The target is a desulfoferrodoxin family protein from Mycoplasmoides, possibly a single domain of it. The site of interest is a patch of loops and adjoining strands that mixes histidines, charged residues and hydrophobic side chains.

Target sequence: MKFFRKDWILYDEIAKDGGQRPDTLIELQIRTEDPHQMGHIPKIEKNDLGYTIKHENNDGILHPMNIKHHLVTVVLQIDEQWIYRYDFNYKKDTNPNVKFNVDHGTKVKVFSFCNLHGLYYSSLE

The starting binder, a nanobody numbered sequentially along its chain: QVQLVESGGGLVQPGGSLRLSCAASGSSDTFNDMGWYRQAPGEQRESVASMDILGSTSYADSVKGRFTISRDNAKNTVALQMNSLKPEDTAVYYCHAYLLTSEIDEDYWGQGTQVTVSS

The predicted pose of the binder on its target:
């Protein structure tokens, strides 16, 4: 799944029929390593209600949520079909963790977009 | 066009010190992240140290307490002070910068500078 941006808005690509991307969108690199150790790689916790997505480093320190440094968007993709999106509001969201109360699937992918450090990915299989 | 120019590599005895410097040119924007990677022959490139635009730093476990990263956001420069050098620190060290703007999501790399720690 590919992601794009215009300004600070994340766009996903859901068309599979070969439609053209608008020229004003910029394709984001998908990162799987976090050298900053700031909780950019989403931790996926399955529970009875669905999935909790955590953004914490290995010491349990939460990713920042302030005007200069915050998460912008988290996308949960299940079985390459279901796409769930949460758009953070750093003015209201002090906690970078997100609960998705949705049906379980077998292929679970999460994409997390930070305003300073880009787009990060993890999965359950 | 962004270019990263490294300096300060060389040959040093175990326990010695070196200071690596990197200057970026070709961008009016301050980089979101600057740092250092290294690669020994036959190994994968690994992160050594990084500092973001807000001054937050991160270090590989193998260099914590021995290496110190610093940066000047206004000049787009980054430096790595390497103390208490060990033979296992021998590698090519690469300057790295990351730029995320409304128009750009790009990583930039220097050409690399050799650091050799040998008695």
């Amino acid at each position: 799944m590919k992601f794009f941006r215009k300004d600070w808005i994340l766009y996903d690509e859901i068309a599979k029929d070969g439609g053209q991307r608008p020229d004003t969108l910029i394709e984001l690199q998908i990162r799987t390593e976090d050298p900053h150790q700031m909780g950019h790689i989403p931790k996926i916790e399955k529970n009875d209600l669905g999935y909790t997505i955590k953004h914490e480093n290995n010491d349990g320190i939460l990713h920042p949520m302030n005007i200069k440094h915050h998460l912008v968007t988290v996308v949960l993709q299940i079985d390459e079909q279901w796409i769930y999106r949460y758009d953070f509001n750093y003015k209201k969201d002090t906690n970078p963790n997100v609960k998705f109360n949705v049906d379980h699937g077998t292929k679970v992918k999460v994409f997390s977009f930070c305003n300073l450090h880009g787009l990060y990915y993890s999965s359950l299989e | 066009q962004v270019q990263l120019v490294e300096s300060g590599g060389g040959l040093v005895q175990p326990g010695g010190s070196l200071r690596l410097s990197c200057a970026a040119s070709g961008s009016s924007d301050t980089f979101n992240d600057m740092g250092w990677y290294r690669q020994a022959p036959g190994e994968q490139r690994e992160s050594v140290a990084s500092m973001d635009i807000l001054g937050s730093t991160s270090y590989a476990d193998s260099v914590k307490g021995r290496f110190t990263i610093s940066r000047d956001n206004a000049k787009n420069t980054v430096a790595l002070q390497m103390n208490s050098l060990k033979p296992e620190d021998t590698a090519v060290y690469y300057c790295h910068a990351y730029l995320l703007t409304s128009e750009i999501d790009e990583d930039y790399w220097g050409q690399g500078t050799q650091v050799t720690v040998s008695s």

All structures and effects on binding described here came from computational prediction, and none was measured. The starting design had no reliably predicted binding position.

Round 1 changed binder isoleucine 104 to proline in CDR3, and the modelled interface deteriorated. Proline restricts the backbone and removes its amide hydrogen, but neither version docked convincingly, so no contact explained the drop.

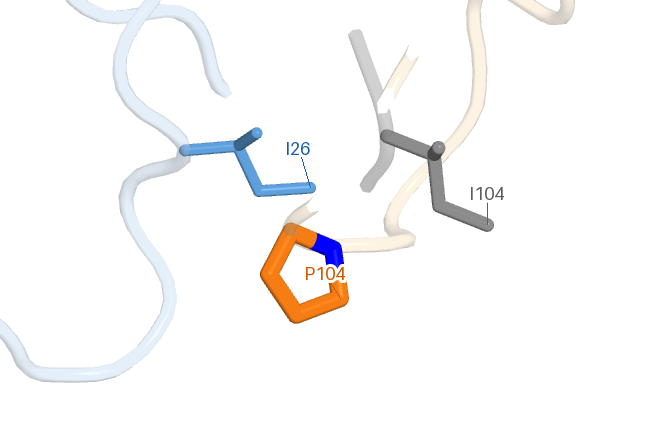
Isoleucine 104 to proline near target Ile26, with the old binder laid onto the new pose, the old side chain gray, the new one orange and target residues blue. The close-ups each come from a single predicted structure, whose polar contacts are dashed; the description keeps to bonds found in a majority of the models.

Round 2 combined aspartate 52 to phenylalanine in CDR2 with tyrosine 98 to phenylalanine in CDR3, and the modelled interface deteriorated. Both substitutions removed hydrogen-bonding groups, though the placement was too uncertain to blame either.

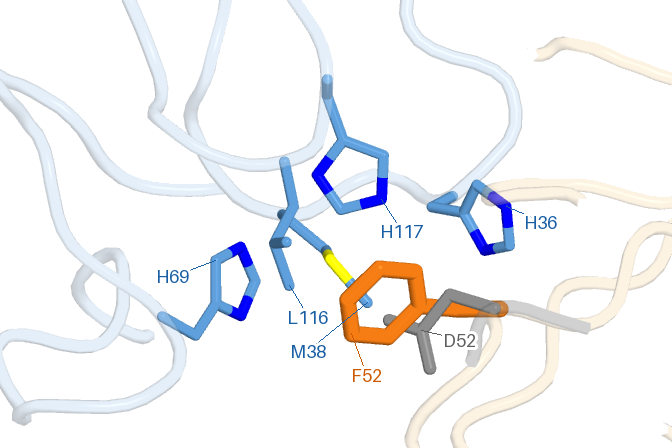
Aspartate 52 to phenylalanine, with target His36, Met38, His69, Leu116 and His117.

With serine 56 to glutamine in CDR2, round 3 saw the modelled interface deteriorate. The longer polar side chain brought no dependable binding position.

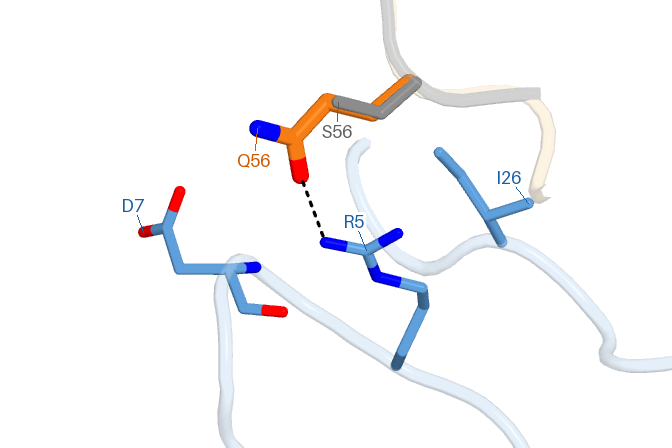
Serine 56 to glutamine, the old binder laid onto the new pose, with target Arg5, Asp7 and Ile26.

Round 4 paired leucine 54 to arginine in CDR2 with glutamate 103 to tyrosine in CDR3. The modelled interface deteriorated. The pair made the binder more positive, but gave no trustworthy contacts to interpret.

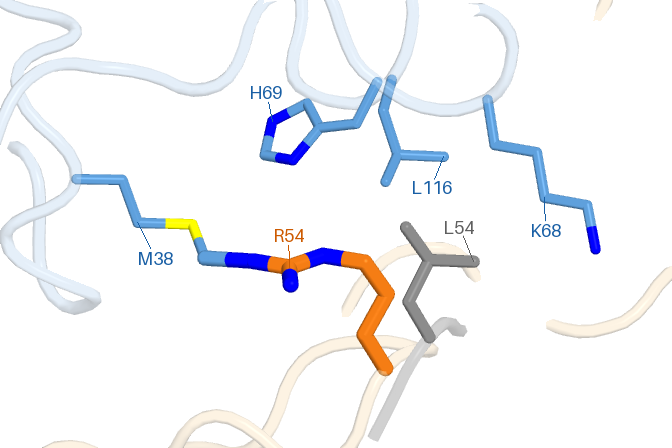
Leucine 54 to arginine, with target Met38, Lys68, His69 and Leu116.

In round 5, leucine 54 to threonine came with aspartate 107 to serine in CDR3, and the modelled interface deteriorated. Both side chains became small and polar, and the docking remained unresolved.

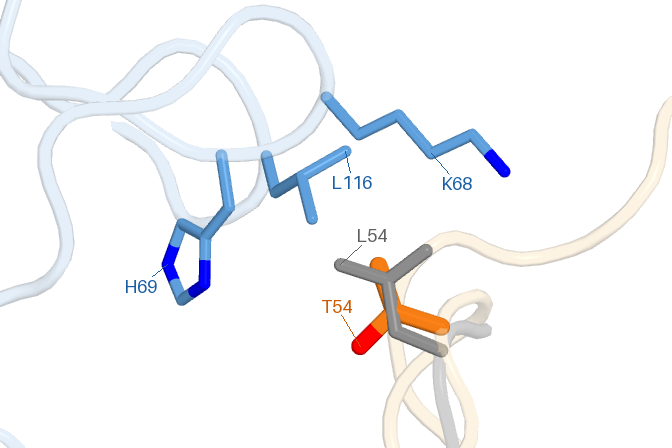
Leucine 54 to threonine, with target Lys68, His69 and Leu116.

Round 6 tried tyrosine 98 to leucine alone, which made the modelled interface deteriorate. This removed an aromatic ring from CDR3, though there was no settled complex to show what the ring had contributed.

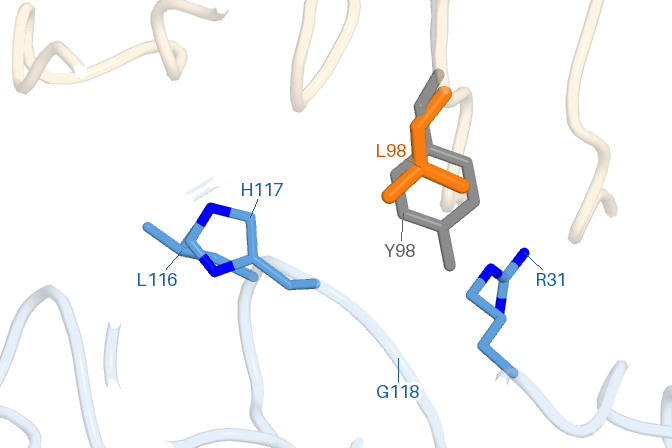
Tyrosine 98 to leucine, with target Arg31, Leu116, His117 and Gly118.

Leucine 100 to arginine in CDR3 followed in round 7, and the modelled interface deteriorated. A long, charged side chain replaced a hydrophobic one without settling the binder's position. The starting design remained the running best.

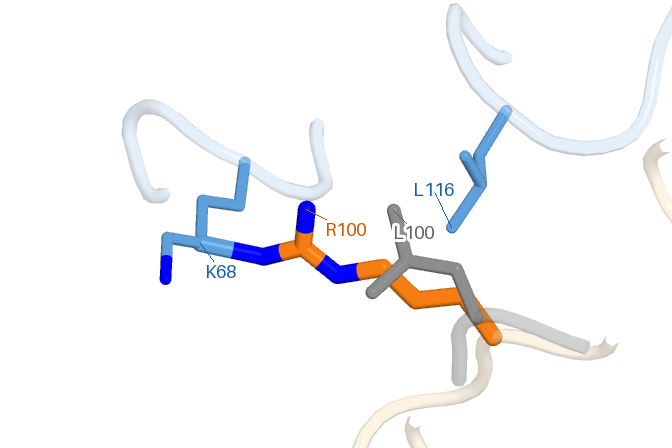
Leucine 100 to arginine, the old binder laid onto the new pose, with target Lys68 and Leu116.

Round 8 changed aspartate 33 to serine in CDR1, and the modelled interface improved. The binder now had a credible position, in which Ser33 only grazed target His36. So light a contact suggests that the benefit came from removing the aspartate's charge or bulk. Ser33 was carried forward in the new running best.

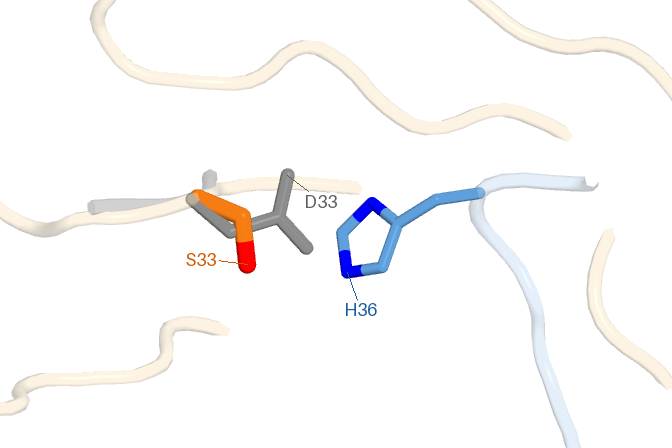
Aspartate 33 to serine, with target His36.

Round 9 made two CDR2 substitutions, aspartate 52 to isoleucine and serine 56 to alanine, and the modelled interface deteriorated sharply. Binder Asp52 had hydrogen-bonded to target His117 and packed against it, while Ser56 had merely brushed target Met38. The variant no longer docked reliably. Isoleucine's side chain cannot hydrogen-bond, which makes position 52 the likelier cause, although it was not tested alone.

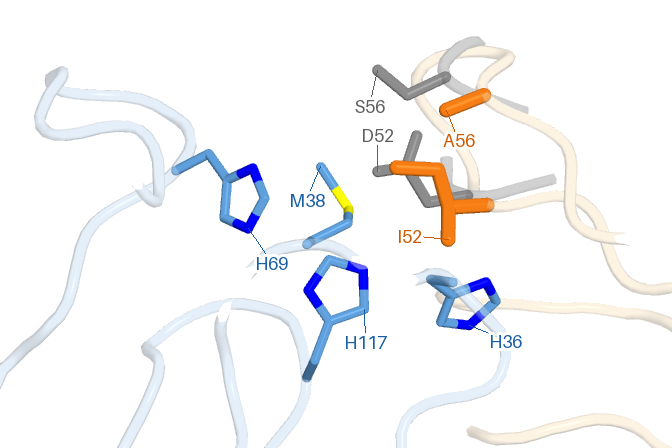
Aspartate 52 to isoleucine and serine 56 to alanine, with target His36, Met38, His69 and His117.

In round 10, tyrosine 98 to asparagine and threonine 101 to tyrosine, both in CDR3, made the modelled interface deteriorate. Binder Tyr98 had rested against target Arg31 and His117, both good partners for an aromatic ring, whereas Asn98 kept no consistent contact. Thr101 had made a backbone hydrogen bond to target Arg5. The binder now sat differently, with Tyr101 against target His36 and Met38, and that new packing apparently did not repay the losses.

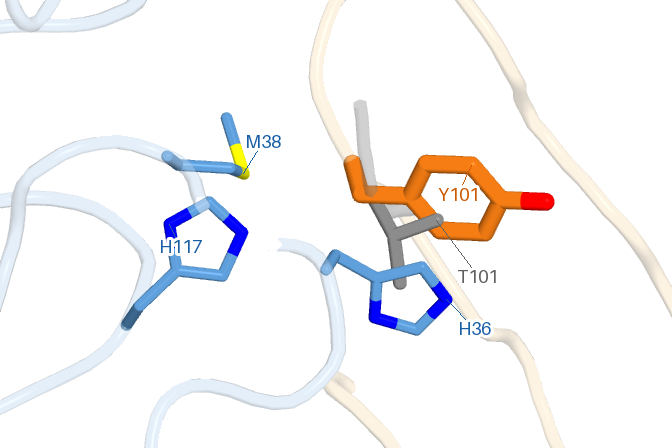
Threonine 101 to tyrosine, the old binder laid onto the new pose, with target His36, Met38 and His117.

Round 11 put leucine 100 to asparagine together with aspartate 105 to serine in CDR3, and the modelled interface deteriorated badly. Binder Leu100 had packed against target Arg5 and Trp8. Asp105 had lain against target Leu28 and Gln29, hydrogen-bonded with Gln29 and formed a salt bridge with Arg31. The variant had no dependable placement, and losing either the hydrophobic packing or the charge pair could account for that.

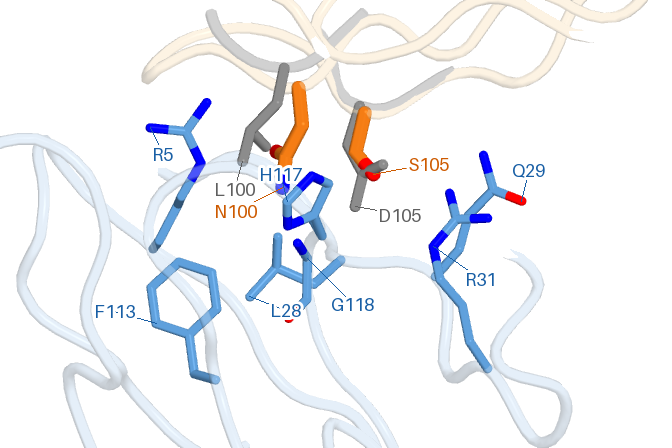
Leucine 100 to asparagine and aspartate 105 to serine, the variant laid onto the earlier pose, with target Arg5, Leu28, Gln29, Arg31 and His117.

Round 12 changed aspartate 105 to glutamate, and the modelled interface improved greatly. Glu105 kept the salt bridge to target Arg31, the packing on Leu28 and the hydrogen bond to the backbone of Gln29. It gave up the packing on Gln29 and the hydrogen bond from its own backbone, so added contacts at this position do not explain the gain. The extra methylene may have let the carboxylate reach its partners with less strain. Glu105 joined Ser33 in the running best.

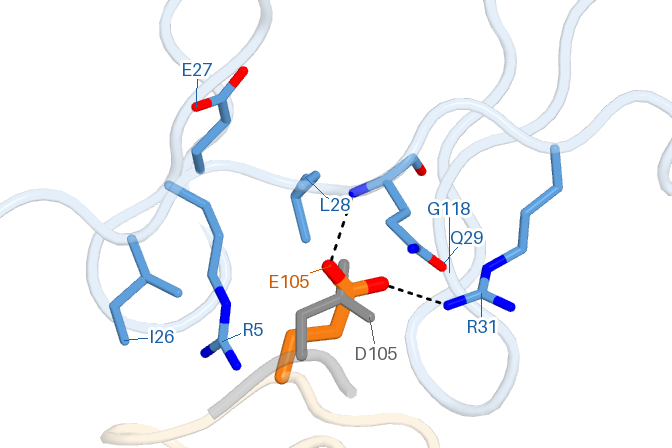
Aspartate 105 to glutamate, with target residues including Leu28, Gln29 and Arg31.

Serine 33 to glutamate was the substitution in round 13, and the modelled interface deteriorated. Where serine had just touched target His36, Glu33 hydrogen-bonded to it, packed against His36 and His117, and formed a salt bridge with Arg31. Binder Ser102 also gained packing on target Asp7, and binder Asp107 a hydrogen bond to Gln29.

However, binder Ser47 and Ser50 lost their contacts with target Pro35, and binder Ser58 lost its packing on Gln37. The larger acid may have displaced that side of the binder. Serine had now outperformed both acids at position 33, and it stayed.

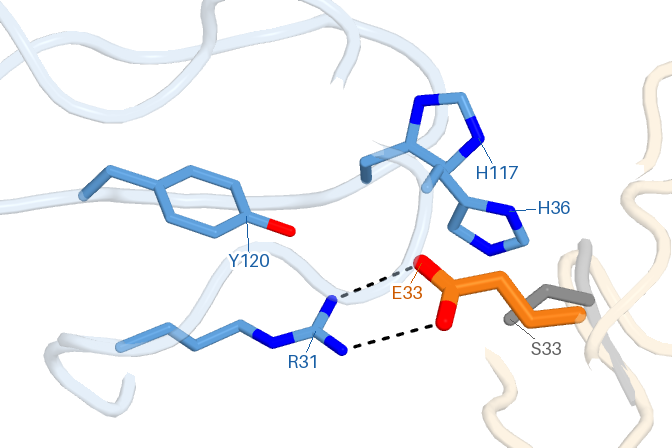
Serine 33 to glutamate, with target Arg31, His36, His117 and Tyr120.

Round 14 combined serine 50 to isoleucine with serine 58 to glycine, both in CDR2, and the modelled interface improved. Binder Ser50 had hydrogen-bonded to the backbone of target Pro35, whereas Ile50 packed against Pro35 and His36. Ser58 had hydrogen-bonded to the backbone of His36 and packed on His36 and Gln37, while Gly58 only skimmed Pro35, His36 and Gln37.

Isoleucine plausibly suited the proline and histidine rings, and glycine may have left room for the target loop. Neither was tested separately, and both entered the running best.

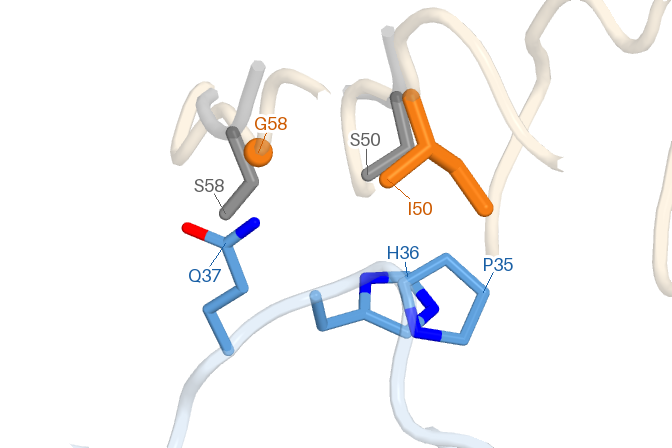
Serine 58 to glycine and serine 50 to isoleucine, with target Pro35, His36 and Gln37.

With leucine 100 to tyrosine in round 15, the modelled interface deteriorated steeply. In the running best, binder Leu100 packed against target Leu116, and with tyrosine the predicted docking became unreliable. The larger, more rigid side chain may not have fitted that space.

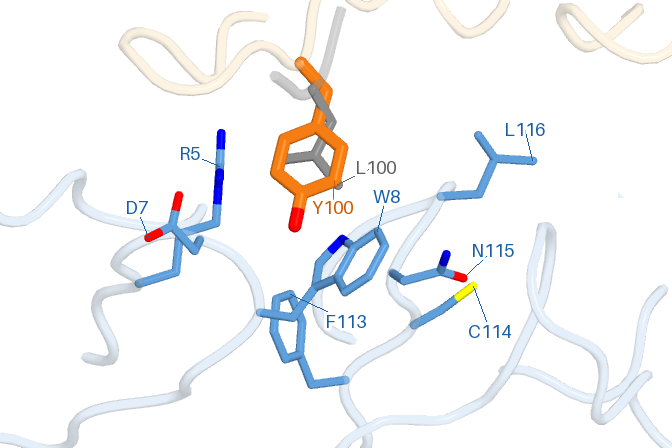
Leucine 100 to tyrosine, with target residues including Arg5, Trp8, Phe113 and Leu116.

Round 16 changed leucine 100 to aspartate, and the modelled interface deteriorated severely. A carboxylate is a poor partner for target Leu116, and the binder lost its well-defined position. Together with the arginine, asparagine and tyrosine variants, this suggests a preference for a medium-sized aliphatic side chain here.

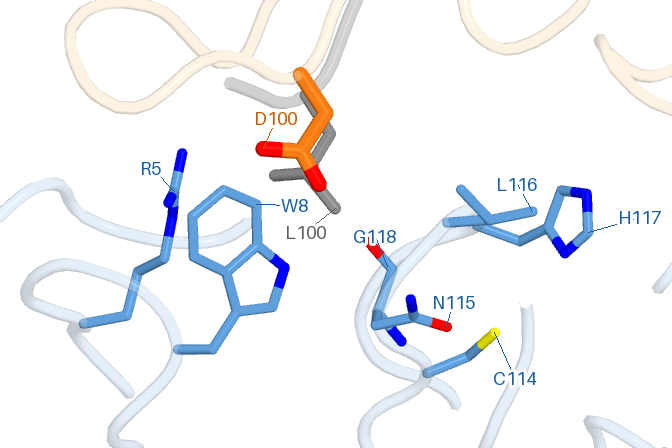
Leucine 100 to aspartate, the variant laid onto the earlier pose, with target residues including Arg5, Trp8, Leu116 and His117.

The best design overall came from round 14 and carried Ser33, Ile50, Gly58 and Glu105. Its modelled interface was greatly improved over the start and was predicted with confidence.

Its sequence: QVQLVESGGGLVQPGGSLRLSCAASGSSDTFNSMGWYRQAPGEQRESVAIMDILGSTGYADSVKGRFTISRDNAKNTVALQMNSLKPEDTAVYYCHAYLLTSEIEEDYWGQGTQVTVSS

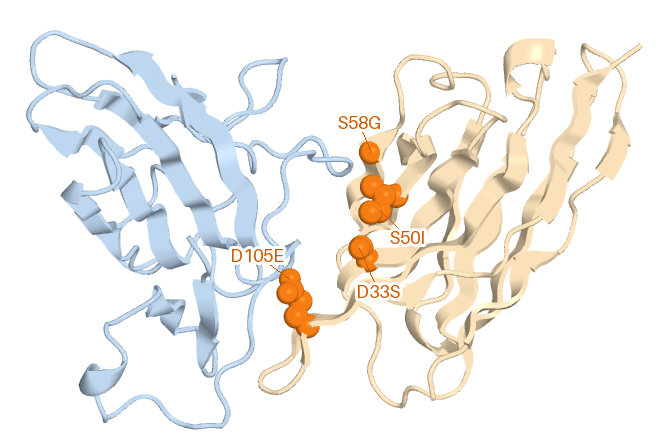
The whole final complex, with the target pale blue, the binder pale orange and side chains that differ from the start as orange spheres.

Against this target, the predictions favor an acid at binder position 105, preferably glutamate, to pair with target Arg31 and reach the backbone of Gln29. Binder Asp107 also paired with Arg31, and Tyr98 packed against Arg31 and His117. Target His117 appears well served by a hydrogen-bonding side chain such as binder Asp52. Around target Leu116, the predictions favor aliphatic packing from binder Leu100, supported by Ile53 and Leu54.

At the target loop from Pro35 to Gln37, they favor binder Ile50 combined with Gly58, plus a small, neutral serine at position 33. Backbone hydrogen bonds from binder Thr101 and Ile104 to target Arg5, and from binder Tyr59 to target Gln37, also look worth preserving.

The predictions argue against an acid at position 33 and against polar, charged or bulky replacements for Leu100. Less firmly, they discourage hydrophobic residues at position 52 and removing the tyrosine at 98. They also warn against choosing a substitution for its new contacts alone, since it may disturb another part of the interface.